Researcher: The site on the oxygen sensor histidine kinase NreB, from Adonisia turfae, is a helical surface where leucines and alanines lie among charged and polar side chains. A binder has to cover the hydrophobic patches without stranding the charges beside them.

The target sequence: MLLLVNALLAERASRQQLTVAHHRLRQYALRIQDQAALQERNRIAREIHDAVGHSLTALRIQLENARLFSHSDTHKTEDHLKVAQQLAAKALSEIRQSVSTLQSDPLQGKSLITVLEQLCLDFQQHMNGEFVYTLDVLRPLPTETSATVYRLLQEAMTNVARHSHADHIKLQVKTESGYLWLILEDNGIGFDPAKNTAGFGLSSMKERTAAMGGHLQFITAPGEGCQLRAQLPLVEVMA

The starting 68-residue minibinder: MNELYTSEEAALIALWRALAILRRGDLDDEARAIYLRTIDSALDVLERGDDGSRYEFTPDGKTIRRVN

How do they meet?

Modeller: The binder's first helix lays Leu12, Trp16 and Leu19 along target residues 84 to 92. Its second sets Leu43 and Leu46 against target Leu56, while its Asp40 and Glu47 pair with target Arg67 and Arg60. All structures and binding outcomes here are computed predictions, not measurements.

Researcher: Call the best design so far the incumbent, and make each mutant from it. Is Leu15→Val, Leu19→Met, Asp44→Trp and Leu46→Ile an upgrade?

Modeller: No, it's a large predicted downgrade, with no reliable bound arrangement. The original leucines touch the target at Leu59 and Ala88, at Ala84 and Gln85, and at Leu56, respectively. Reshaping them together may spoil the fit, though the bulky new tryptophan could also contribute.

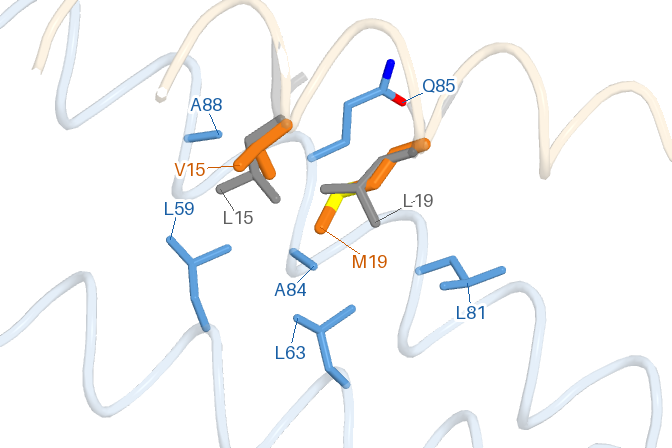
Leu19→Met and Leu15→Val overlaid on the earlier pose near target Leu59, Ala84, Gln85 and Ala88, with old side chains gray, new ones orange and target residues blue. These views use one predicted model apiece and draw its polar contacts as dashes; the text goes by what most predictions agree on, which may be fewer bonds.

Researcher: Might the Trp16→Ala and Leu36→Glu mutant bind more poorly?

Modeller: Yes, far poorer binding is expected, and the binder finds no convincing placement. Its Trp16 covers target Gln85, Ala88 and Ala89, which a methyl group can hardly do. Its Leu36 only grazes target Arg67, but a charge there may also be costly.

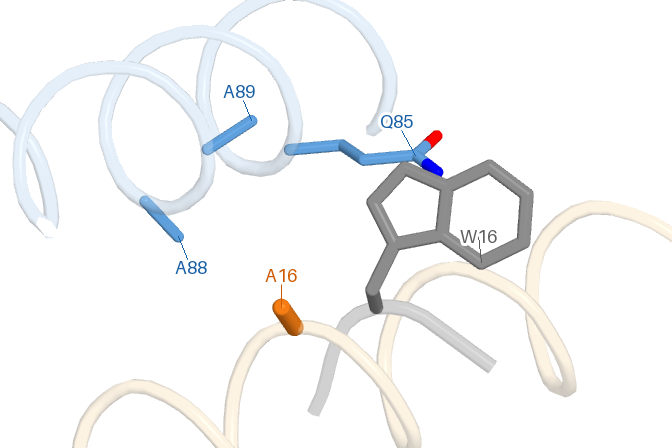
Trp16→Ala beside target Gln85, Ala88 and Ala89.

Researcher: Is the Leu36→Trp and Leu46→Met mutant predicted to bind more strongly?

Modeller: Yes, it appears to bind far more strongly, and becomes the incumbent. Where leucine hardly reaches, Trp36 spreads over target Leu63, Ala66, Arg67 and Leu81. The flexible Met46 keeps target Leu56 and adds Val52. The binder shifts, and its Glu8 gains a hydrogen bond to target His49. Broader hydrophobic coverage plausibly explains the gain.

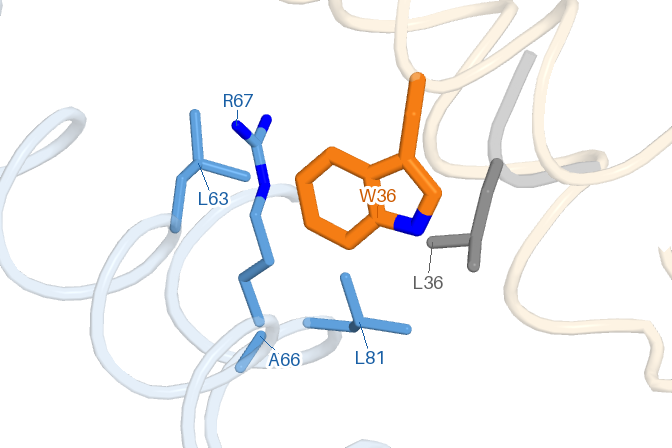
Leu36→Trp among target Leu63, Ala66, Arg67 and Leu81.

Researcher: Tell me whether Leu12→Ala with Arg23→Leu leaves binding better or worse.

Modeller: Neither; predicted binding is about equal, so the incumbent stays. Ala12 keeps target Leu92 but loses Ala88 and Ala91. Leu23 retains the packing but gives up the salt bridge to target Glu78 and the hydrogen bond to Gln85. The binder resettles with its Leu15 on target Ala88, perhaps compensating.

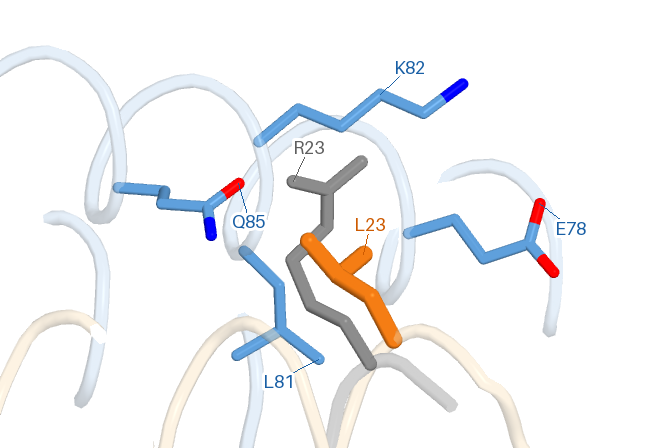
Arg23→Leu near target Glu78, Leu81, Lys82 and Gln85.

Researcher: How do Tyr5→Asp, Glu8→Tyr, Ile13→Met and Asp50→Arg alter recognition?

Modeller: Predicted recognition worsens. Tyr8 keeps the hydrogen bond to target His49 and adds Val52 and Ile95, and Arg50 also reaches His49. Met13 stays on target Leu92, and binder position 5 has no steady partner either way. But the pose moves, and binder Met46 loses target Val52. Added local contacts need not improve the whole.

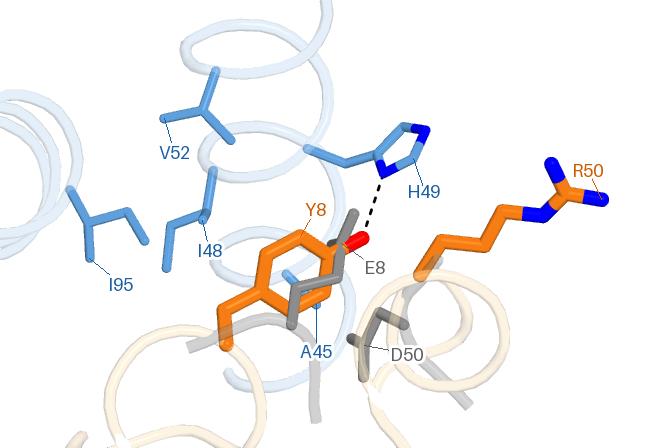
Glu8→Tyr and Asp50→Arg near target His49, Val52 and Ile95, with the old binder overlaid on the new pose.

Researcher: Is Leu4→Lys with Ile13→Leu an upgrade?

Modeller: No, it's a predicted downgrade. Binder Leu4 makes a backbone hydrogen bond to target Arg41, whereas Lys4 merely brushes target Gln103, possibly because like charges repel. Both isoleucine and leucine touch target Leu92, so the visible loss is in the loop.

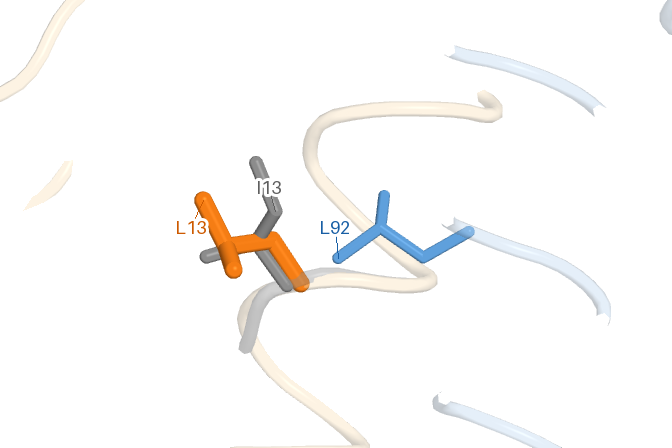
Ile13→Leu beside target Leu92, with the old binder overlaid on the new pose.

Researcher: Might Leu19→Ile with Asp28→Ser bind more poorly?

Modeller: No, it should bind better in the model, and both substitutions carry forward. Ile19 keeps target Ala84 and Gln85 and adds Leu63 and Leu81, so branching nearer the backbone seems to suit this hollow. Binder Asp44 also gains a salt bridge to target Arg60. Position 28, in a binder loop, makes no steady contact, though an indirect effect remains possible.

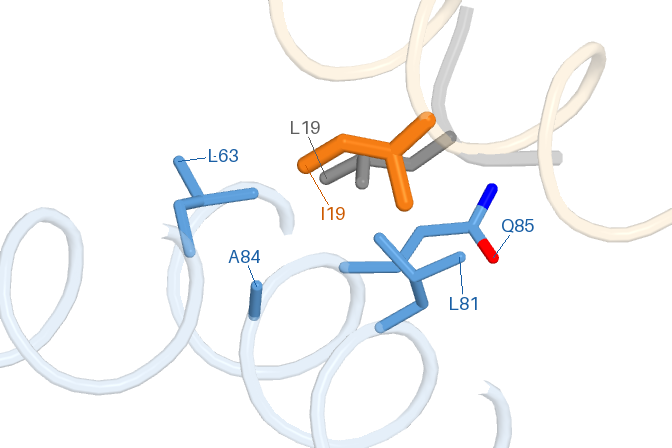
Leu19→Ile among target Leu63, Leu81, Ala84 and Gln85.

Researcher: Is Trp16→Ser with Met46→Leu predicted to bind more strongly?

Modeller: No, it appears to bind more weakly. Ser16 barely reaches target Gln85 and leaves Ala88 and Ala89, while Leu46 holds target Leu56 but loses Val52. Both helices give up nonpolar coverage, which probably accounts for it.

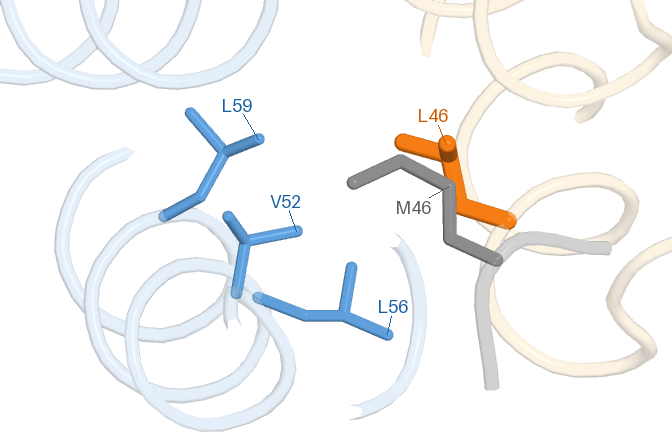
Met46→Leu near target Val52, Leu56 and Leu59.

Researcher: Tell me whether Glu9→Ser, Ala14→Leu, Glu47→Ser and Arg54→Leu leave binding better or worse.

Modeller: Better, by prediction, making this the incumbent. Leu54 leaves the arginine's target partners, Leu38, Arg41 and Asn42, for Leu102 and Gln108. Ser9 keeps target Ile48 but loses Ile95 and the Arg41 salt bridge. Ser47 trades a salt bridge for a hydrogen bond to target Arg60, and Leu14 makes no steady contact. The binder's N-terminal loop settles, with Glu3, Tyr5 and Thr6 on target Gln103, Val99 and Ala45. That packing may outweigh the lost ion pairs.

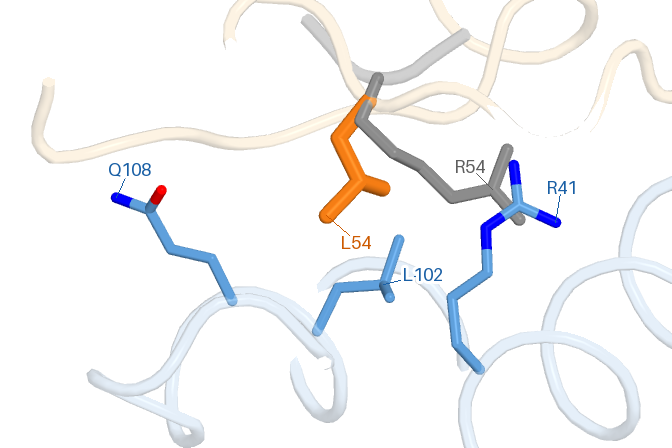
Arg54→Leu near target Arg41, Leu102 and Gln108, with the old binder overlaid on the new pose.

Researcher: How do Leu4→Thr, Leu12→Ile, Ile39→Val and Asp50→Tyr alter recognition?

Modeller: Recognition is predicted to worsen. Ile12 and Val39 keep their predecessors' partners, but Thr4 loses target Gln108, and Tyr50 cannot form the aspartate's salt bridge to target Arg41. The binder's Glu3, Tyr5 and Thr6 contacts also go, which suggests trouble in the loops.

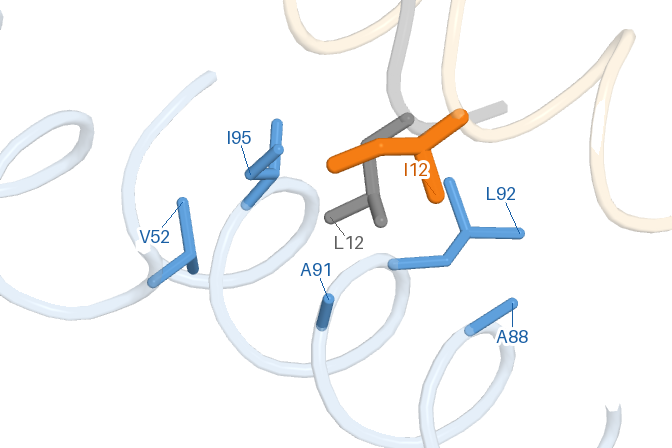
Leu12→Ile beside target Ala88, Ala91 and Leu92.

Researcher: Is Tyr5→Leu with Gly49→Leu an upgrade?

Modeller: No, it's a large predicted downgrade. Leu5 loses the tyrosine's hold on target Val99, and the binder shifts, losing packing at Glu3, Thr6 and Glu8. Leu49 only skims target His49, as glycine does, but may restrict a loop that needs glycine's flexibility.

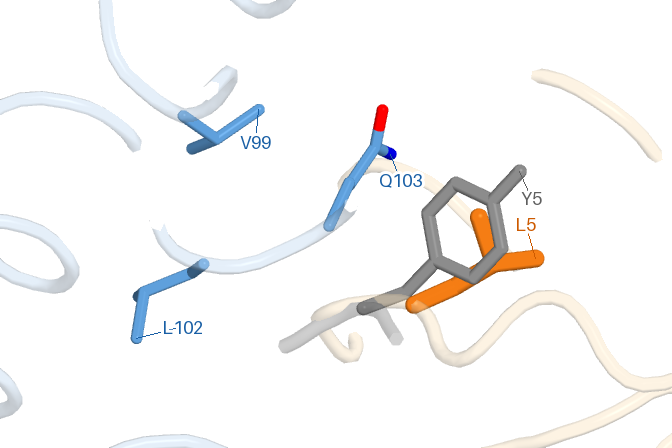
Tyr5→Leu near target Val99, Leu102 and Gln103.

Researcher: Might Glu8→Gln with Gly52→Tyr bind more poorly?

Modeller: Yes, poorer binding is expected. Neutral Gln8 still touches target His49 but loses the hydrogen bond. Tyr52 gains target Asn42 and Ala45, yet binder Thr6 loses Ala45 and binder Leu54 leaves target Leu102. The ring may crowd its neighbours.

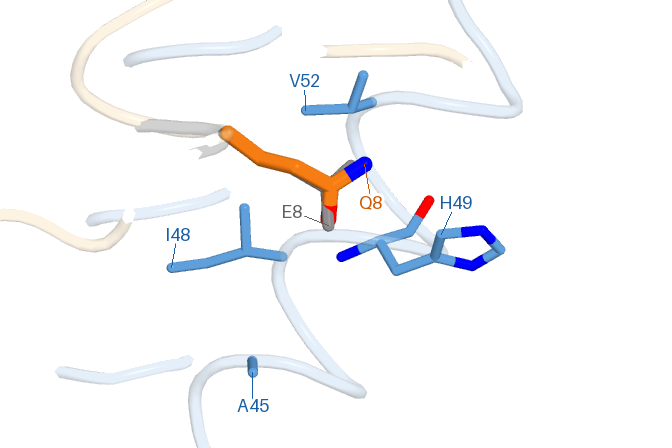
Glu8→Gln beside target His49, with the old binder overlaid on the new pose.

Researcher: Is Ile19→Arg with Trp36→Glu predicted to bind more strongly?

Modeller: No, it appears to bind far more weakly, with no dependable pose. Both original side chains cover target Leu63 and Leu81. Burying charged groups against those leucines would mean shedding water for little return.

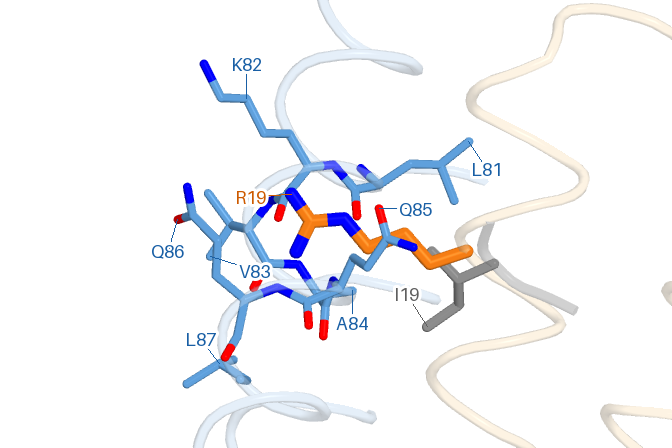
Ile19→Arg overlaid on the earlier pose near target Leu81, Ala84 and Gln85.

Researcher: Tell me whether Trp16→Asn with Asp50→Trp leaves binding better or worse.

Modeller: Worse, in the prediction. Asn16 only grazes a stretch of target helix, Gln85 to Leu92, that tryptophan covers. Trp50 spreads over target Arg41, Ile44, Ala45, Ile48 and Leu102, but the Arg41 salt bridge goes, as does packing by the binder's N-terminal loop. The new surface apparently cannot repay those losses.

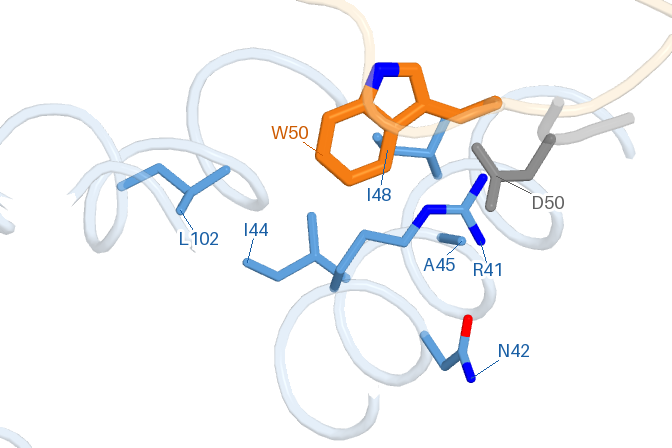
Asp50→Trp among target Arg41, Ile44, Ala45, Ile48 and Leu102.

Researcher: How do Asn2→His and Leu43→Trp alter recognition?

Modeller: Predicted recognition worsens sharply. Trp43 reaches target Leu59 but loses Leu63 and the backbone hydrogen bond to Arg60. The pose shifts and the binder's N-terminal loop loses packing. Binder Asn2 has only a glancing contact to lose, so an oversized ring at 43 seems the likelier cause.

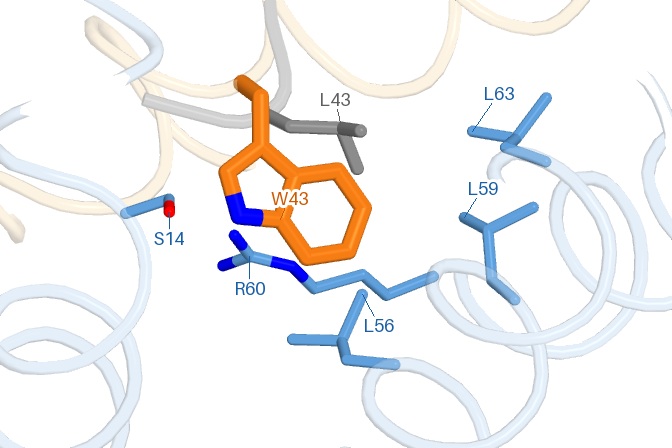
Leu43→Trp near target Leu59, Arg60 and Leu63, with the old binder overlaid on the new pose.

Researcher: Is Ser9→Glu, Ile19→Leu, Met46→Leu and Ser47→Glu an upgrade?

Modeller: No, restoring these starting residues is a large predicted downgrade. Leu19 loses target Leu63 and Leu81, and Glu9 moves from target Ile48 to Ile95. Leu46 keeps methionine's partners this time, and Glu47 regains its salt bridge to target Arg60. That ion pair seems unable to offset thinner packing, including losses along the binder's N-terminal loop.

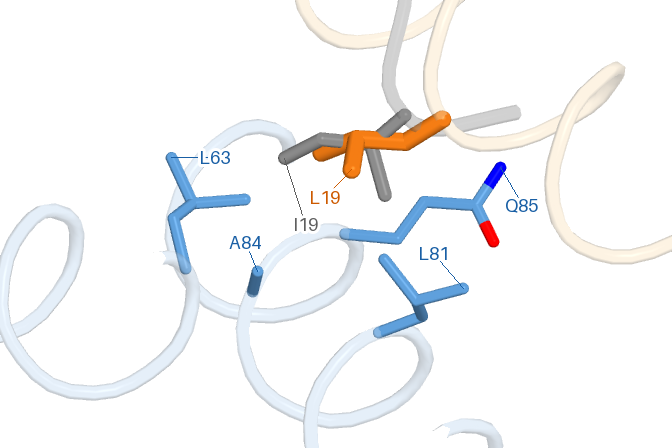
Ile19→Leu among target Leu63, Leu81, Ala84 and Gln85.

Researcher: Might Trp16→Ala with Ile19→Leu bind more poorly?

Modeller: Yes, poorer binding is expected. Ala16 scarcely touches target Gln85 and Ala88, and Leu19 keeps target Leu63 here but misses Leu81. Unlike the earlier Ala16 mutant, this one retains a pose, perhaps helped by Trp36.

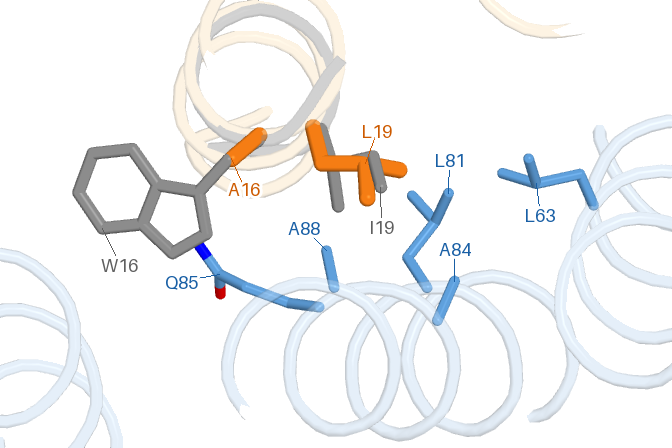
Ile19→Leu and Trp16→Ala near target Leu81, Gln85 and Ala88, with the old binder overlaid on the new pose.

Researcher: Is Asn2→Phe with Tyr5→Leu predicted to bind more strongly?

Modeller: No, it appears to bind more weakly. Phe2 finds no steady partner, and Leu5 again misses target Val99. The binder shifts, its Ser53 losing a backbone hydrogen bond to target Arg41 and its Leu54 leaving target Leu102. Tyrosine's longer reach may help seat both loops.

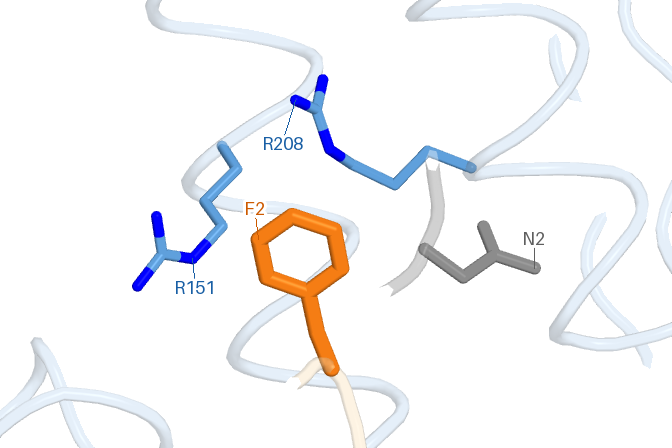
Asn2→Phe with target Arg151 and Arg208, the old binder overlaid on the new pose.

Researcher: Which design is best overall?

Modeller: The incumbent, which adds Ser9, Leu14, Ile19, Ser28, Trp36, Met46, Ser47 and Leu54 to the starting design. It has a confidently modelled interface and is predicted to bind far better than the start.

Its sequence: MNELYTSESAALILLWRAIAILRRGDLSDEARAIYWRTIDSALDVMSRGDDGSLYEFTPDGKTIRRVN

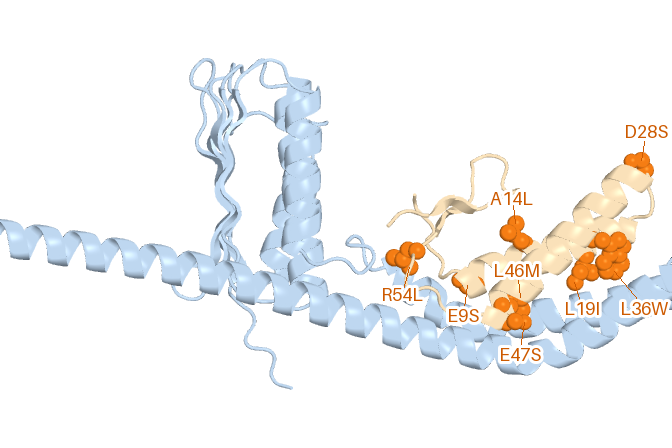
The final complex, with the target pale blue, the binder pale orange and side chains that differ from the start as orange spheres.

Researcher: What does this target want from a binder?

Modeller: The predictions favor closely fitted hydrophobic side chains, although substitutions come in groups, so individual credit is inferred. Binder Trp16 supplies a broad ring over target Ala88 and Ala89, while Trp36 and branched Ile19 share target Leu63 and Leu81. Binder position 43 suits a moderate-sized leucine, and 46 a flexible methionine across target Val52 and Leu56. In the loops, binder Tyr5 and Leu54 cover target Val99 and Leu102.

Around that core, the favored design pairs its Asp40, Asp44 and Asp50 with target Arg67, Arg60 and Arg41, and its Glu8 with target His49. Not every salt bridge looks necessary, since serines serve at binder positions 9 and 47, and the mutant lacking Arg23 holds level. On the binder, the predictions argue against small residues at 16, charges at 19 and 36, a large ring at 43, and bulk in place of the loop glycines or Asp50.